The target is a UspA domain-containing protein from Desulfatitalea, possibly a single domain of it.

Target sequence: MKIMVGYDGSEMAHRALLVAQKRAKSMQAELHIFTAAGAGKLDSPQNNRLQEGLKDSEMLCKACNIACKLEMSNQELSVAEDIVRYASANQMDEIVIGLRRRSQLGKLLFGSTSRQVILDATCPVLCIK

Starting nanobody, numbered sequentially like the target: QVQLVESGGGLVQPGGSLRLSCAASGSILSILLMGWYRQAPGEQRESVASMDDGGRTKYADSVKGRFTISRDNAKNTVALQMNSLKPEDTAVYYCHAVIDGEDYIGAYWGQGTQVTVSS

Backbone model:
Amino acid sequence: MKIMVGYDGSEMAHRALLVAQKRAKSMQAELHIFTAAGAGKLDSPQNNRLQEGLKDSEMLCKACNIACKLEMSNQELSVAEDIVRYASANQMDEIVIGLRRRSQLGKLLFGSTSRQVILDATCPVLCIK
Amino acid sequence: QVQLVESGGGLVQPGGSLRLSCAASGSILSILLMGWYRQAPGEQRESVASMDDGGRTKYADSVKGRFTISRDNAKNTVALQMNSLKPEDTAVYYCHAVIDGEDYIGAYWGQGTQVTVSS
Repeated sequence: MKIMVGYDGSEMAHRALLVAQKRAKSMQAELHIFTAAGAGKLDSPQNNRLQEGLKDSEMLCKACNIACKLEMSNQELSVAEDIVRYASANQMDEIVIGLRRRSQLGKLLFGSTSRQVILDATCPVLCIK
Repeated sequence: QVQLVESGGGLVQPGGSLRLSCAASGSILSILLMGWYRQAPGEQRESVASMDDGGRTKYADSVKGRFTISRDNAKNTVALQMNSLKPEDTAVYYCHAVIDGEDYIGAYWGQGTQVTVSS
């Protein structure tokens, strides 16, 4: 079983990562931590937080015996297209992504990246609040 | 955990009708979007019809006037009435739903049901 999580270093993506790690441990699944193109190429505070989050998650996976892969994309695609392409190409059983808290649900559901992943992915998508 | 179960597929002659049904079960606060996709051999999965939580419908141009989507919110079901069927409608039909389950918003697929329109 293979689970992927979209990760860009944001707080919402970090919540999704933690849930994905717990699910992968529980299901004895291989976890793919996927970062869309451009997120890791800049020498900036956002990139530094991204790299620290990835390092911490890799260490946690090893400590918990979770089979885990860090994948940084170099595709010339939108974030949603890149996620859907990766999921199909690697036969992912589940996509985990982050959303805003539920009290703003109407706006969160119609976010362009999340909406496109939800509609275009051929496997289950879990959107973490 | 949410499950979608389709029914109602089968073999039908051109010009005939079928009614597909899909029931959602599990942890459901609300169903934000529910609908149908189809996939013919060697082709990409395509949207057929959908209905959101406000009752707004959307149809593929190729099925407008022939297919009707409806929902029964008390039973968490969606149905697709397919009239005037053509050989080109032959495909596996998948139920798709976007569901608020309190802790997650989940998007789920059914197992698919075969629709075959024989010429």

All structures and effects described here come from computational prediction of the interface, not from measurement.

It seems from the prediction that L29D, placed in the starting design, is unfavorable to binding. Neither leucine nor aspartate at this CDR1 position keeps steady contact with the target. Binder I105 gains a contact with target L108, but that does not explain the decline. The starting design remains the baseline.

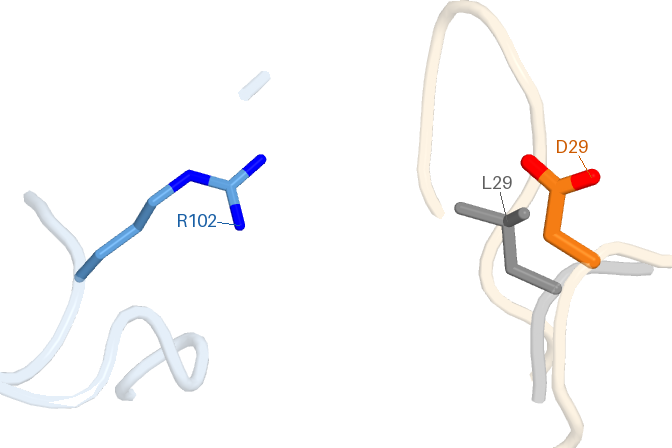
L29D near target R102, with the old side chain in gray, the new one in orange and target residues in blue. Dashes in these pictures mark polar contacts in a single prediction; the description keeps to bonds found in a majority of the models.

In the I105V variant, the binder's predicted hold on the target is stronger. This CDR3 residue keeps its backbone hydrogen bond to target strand residue C127, while its side chain trades target L99 and K129 for F110. Valine retains the branched, hydrophobic shape that suits an extended strand, and being one carbon smaller, it may fit better among these loop residues. I105V enters the baseline.

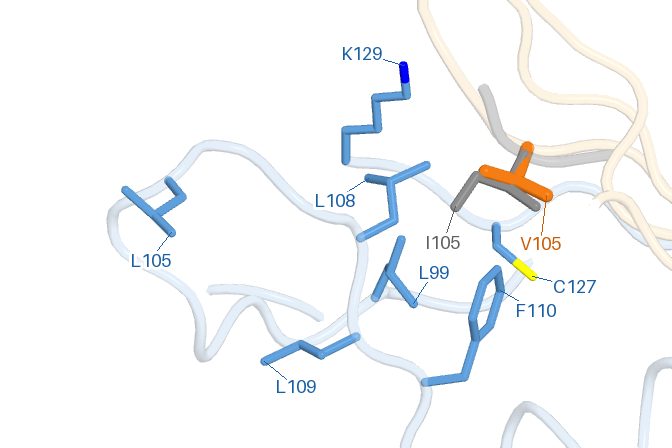
I105V with target L99, L105, L108, L109, F110, C127 and K129.

The modelled effect of D100Q on binding, judged against the baseline, is a reduction. D100, in CDR3, lies against target L108 and forms a salt bridge with target K129, whereas neutral glutamine only grazes both. Binder Y104 and Y108 also lose their contacts with target I128 and L126, respectively, suggesting that the charge pair helps seat the whole loop.

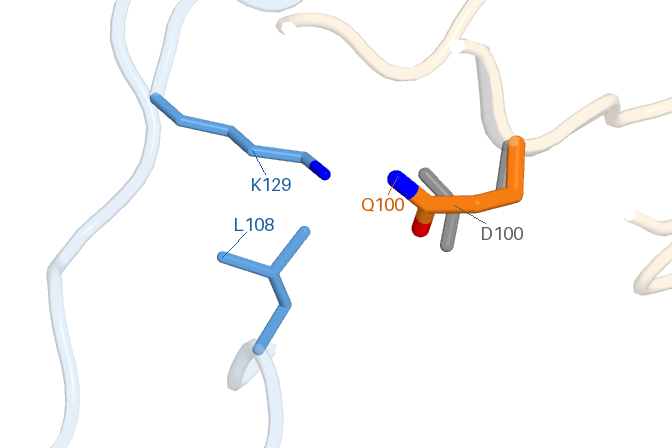
D100Q with target L108 and K129.

Y104F appears inconsequential for predicted binding. Either ring at this CDR3 position rests against target strand residues L126 and I128, so the tyrosine hydroxyl probably adds little to this hydrophobic contact. The baseline keeps Y104.

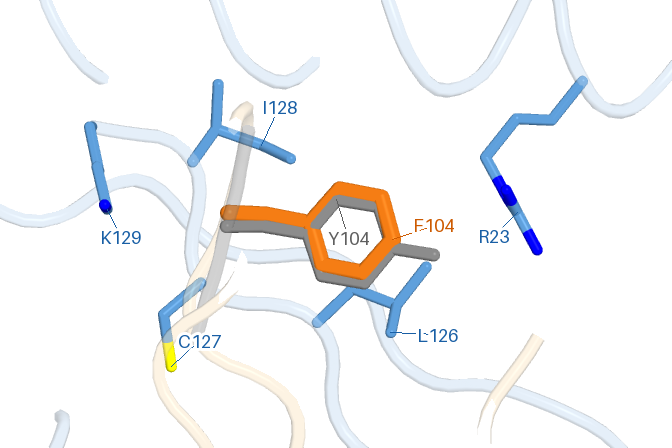
Y104F with target R23, L126, C127, I128 and K129.

In the A107K variant, the computed hold on the target is far weaker. A107, in CDR3, sits against target helix residue I118 and shares a backbone hydrogen bond with target V125. With lysine, the binder cannot be placed reliably. A long, charged side chain probably finds neither room nor a partner where the backbones come so close.

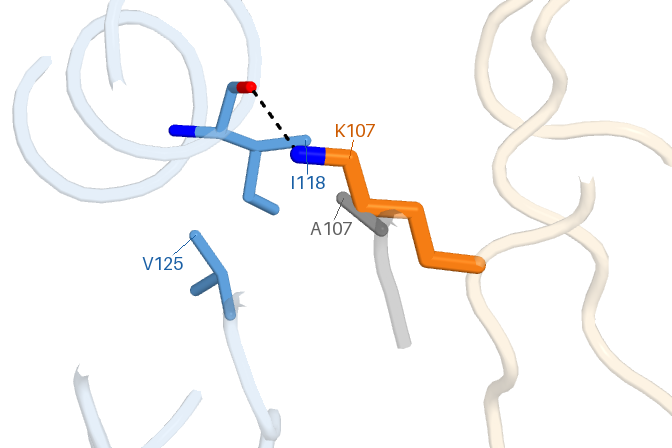
A107K with target I118 and V125.

The predicted effect of D103E on binding is neutral. Both acids at this CDR3 position only brush target I128 and K129, and the extra methylene brings no new interaction. D103 stays.

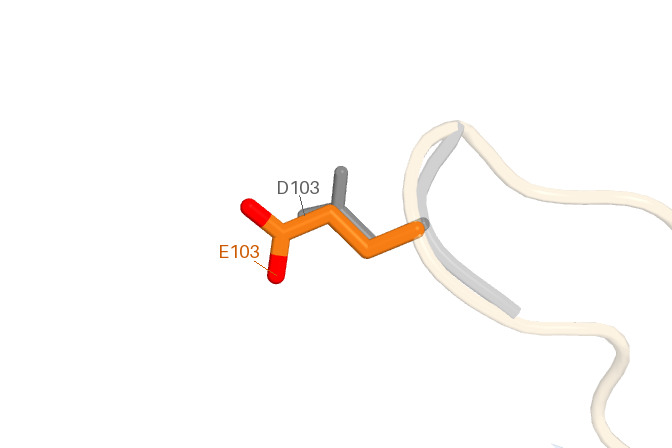
D103E, with no target residue close enough to be drawn.

V105M, placed in the baseline, is predicted to be very unfavorable to binding. Valine's contact with target F110 and backbone bond to C127 give way to a different pose, in which methionine hydrogen-bonds through its backbone to target L18 and Q21 and touches Q21, K22, K25, L60 and C64. Hydrophobicity alone seems insufficient at the original site, which may not accommodate a long, unbranched side chain.

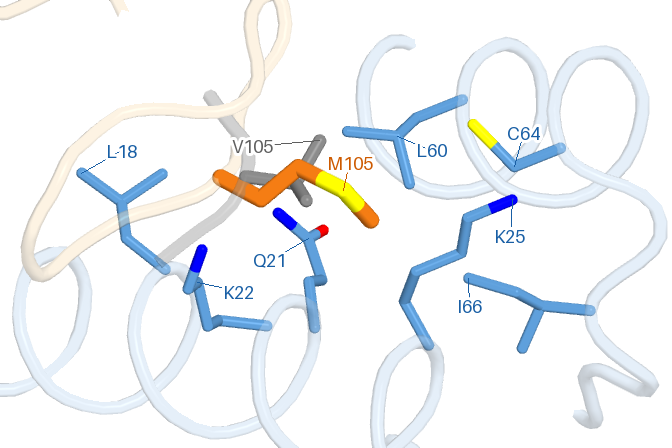
V105M, with the old binder laid onto the new pose, beside target L18, Q21, K22, K25, L60, C64 and I66.

With G106N, the modelled hold on the target is much weaker. G106 makes only faint contact with target V125 and L126, yet asparagine leaves the complex without a dependable pose. The glycine lies between the two CDR3 residues that bond to the target's backbone, so a side chain here may crowd the pairing or disfavor the conformation it needs.

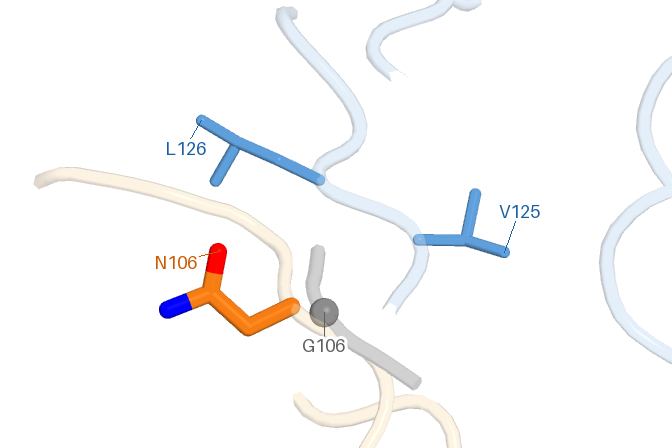
G106N with target V125 and L126.

The computed effect of Y108L, judged against the baseline, is neutral. Tyrosine at this CDR3 position leans on target L126, while leucine loses that contact and just reaches target P124. The contacts do not explain why this costs so little. The change is not carried forward.

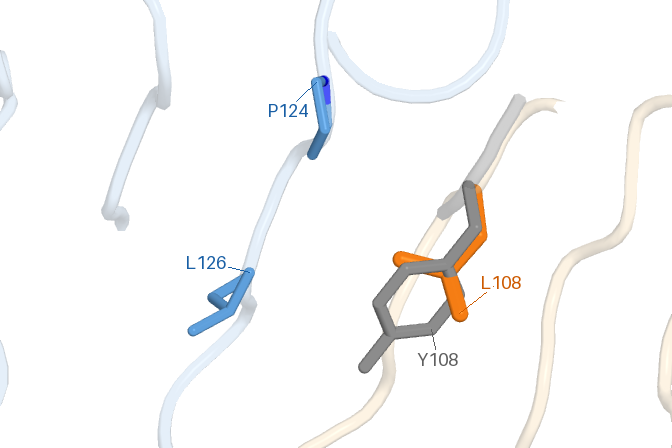
Y108L with target P124 and L126.

It seems from the model that Y108W is favorable to binding. Tryptophan keeps the contact with target L126 and adds one with P124, the loop residue just before the strand. Its broader ring system probably helps by covering both nonpolar side chains, which neither tyrosine nor leucine manages. Y108W joins I105V in the baseline.

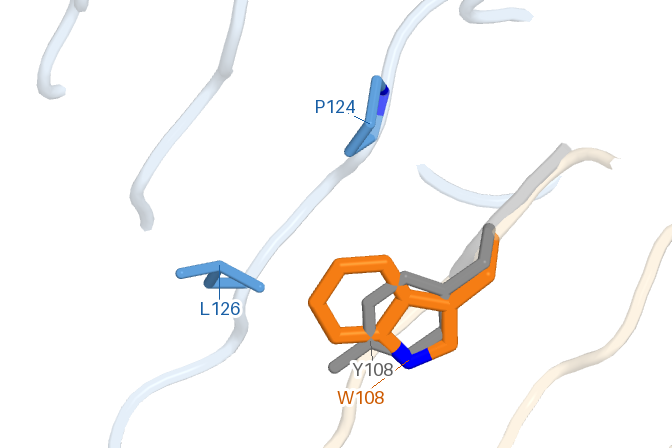
Y108W with target P124 and L126.

In the V105P variant, the predicted hold is far weaker. Valine touches target F110 and pairs with the backbone of C127, but proline yields no trustworthy placement of the binder. Proline has no backbone NH to donate and its ring restricts the chain, both of which are likely to disrupt strand pairing.

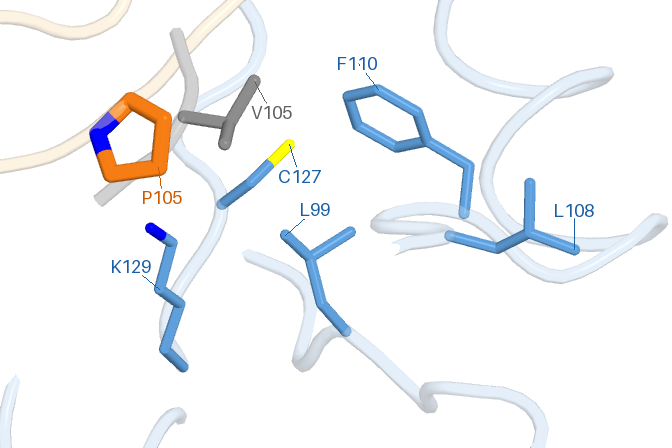
V105P with target L99, L108, F110, C127 and K129.

The expected effect of D100G on binding is a reduction. Glycine gives up the salt bridge to target K129 and the contact with target L108. Binder V105 picks up L108, but binder Y104, A107 and W108 lose target I128, I118 and L126, respectively. As with glutamine, removing the acid appears to loosen CDR3 well beyond this position.

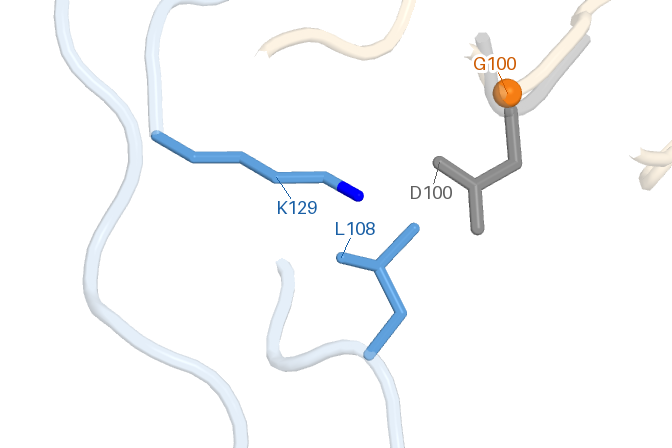
D100G with target L108 and K129.

V105N appears strongly unfavorable to predicted binding. In place of valine's contacts with target F110 and C127, the prediction offers no settled pose. Asparagine is close to valine in size, but it is polar and less suited to strands. Taken together, the variants here suggest a need for a compact hydrophobic side chain branched at the beta carbon.

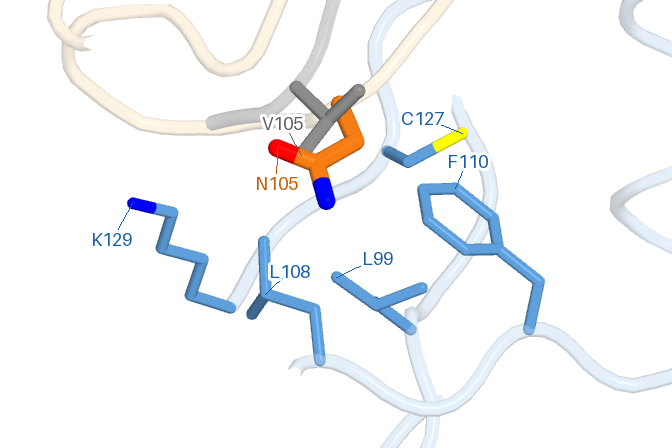
V105N, laid onto the earlier design's pose, with target L99, L108, F110, C127 and K129.

In the L33I variant, the modelled hold on the target is essentially unchanged. L33, in CDR1, only skims target helix residue L119, and isoleucine makes no lasting contact, so there seems to be little to lose. The baseline retains L33.

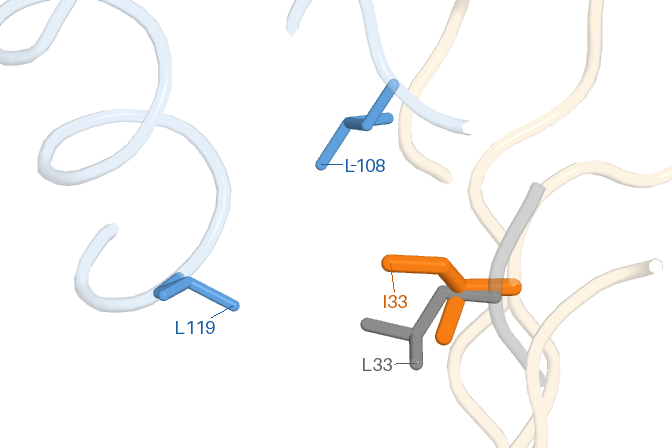
L33I with target L108 and L119.

The predicted effect of D100M on binding is a large reduction. The salt bridge to target K129 and the contact with target L108 are replaced by no reliable arrangement at all. Methionine might seem a good neighbor for leucine, but like glutamine and glycine it cannot pair with the lysine's charge. Why it fares worse than those two is unclear.

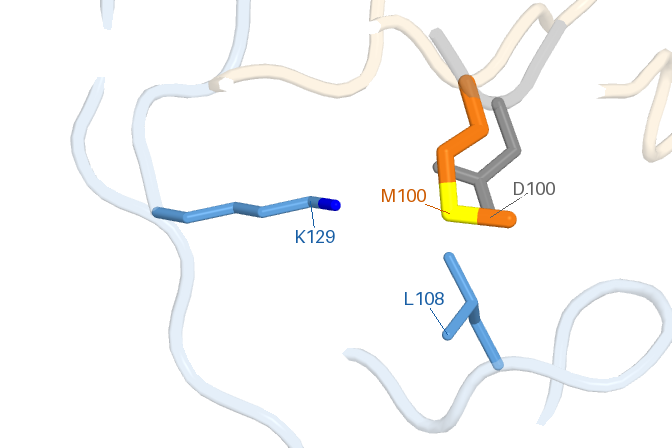
D100M with target L108 and K129.

G101T, placed in the baseline, is computed to be unfavorable to binding. Both residues at this CDR3 position make a backbone hydrogen bond to target K129, so the contacts do not account for the result. Threonine may strain a turn that glycine adopts easily. G101 stays.

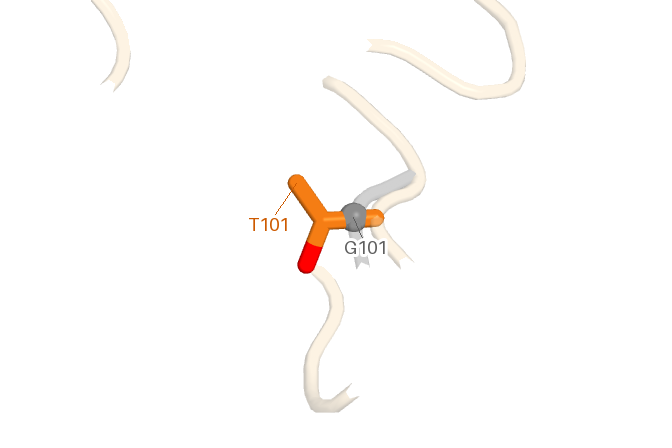
G101T, with no target residue near enough to be shown.

The best design carries I105V and Y108W. It is predicted to bind far better than the starting nanobody, with moderate confidence in the modelled interface.

Final sequence: QVQLVESGGGLVQPGGSLRLSCAASGSILSILLMGWYRQAPGEQRESVASMDDGGRTKYADSVKGRFTISRDNAKNTVALQMNSLKPEDTAVYYCHAVIDGEDYVGAWWGQGTQVTVSS

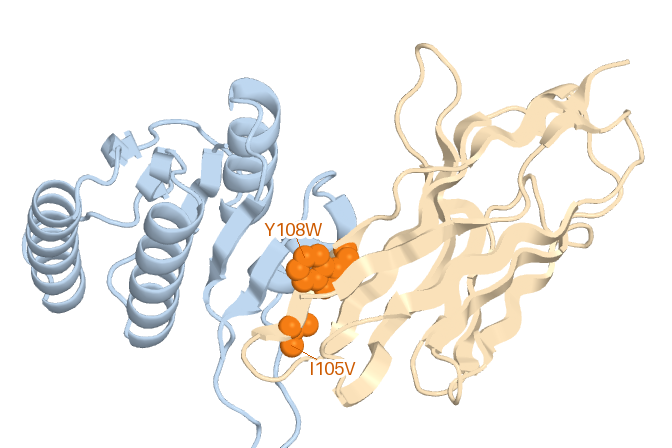
The final complex, with the target in pale blue, the binder in pale orange and the side chains that differ from the start as orange spheres.

The predictions favor a binder whose CDR3 runs along the target's V125–I128 strand, with backbone hydrogen bonds from binder 105 to target C127 and from binder 107 to target V125. Position 105 does best with a small, branched hydrophobic residue against target F110: valine outperforms isoleucine, while methionine, proline and asparagine are strongly disfavored. Its neighbors appear to need to stay small, with glycine rather than asparagine at 106 and alanine rather than lysine at 107, facing target I118.

Aromatic side chains suit the strand's hydrophobic surface. Tyrosine or phenylalanine at binder 104 covers target L126 and I128, and tryptophan at binder 108 spans target P124 and L126. At the end of the strand, the predictions favor keeping binder D100 paired with target K129, avoiding uncharged replacements, and keeping glycine at 101.

Binder L32 against target F110, V98 against I118, R45 against T122, and W109 against T122 and C123 complete the modelled interface, though no step tests them. At the margins, binder 33 and 103 tolerate conservative changes, while aspartate at 29 is disfavored even without steady contact with the target.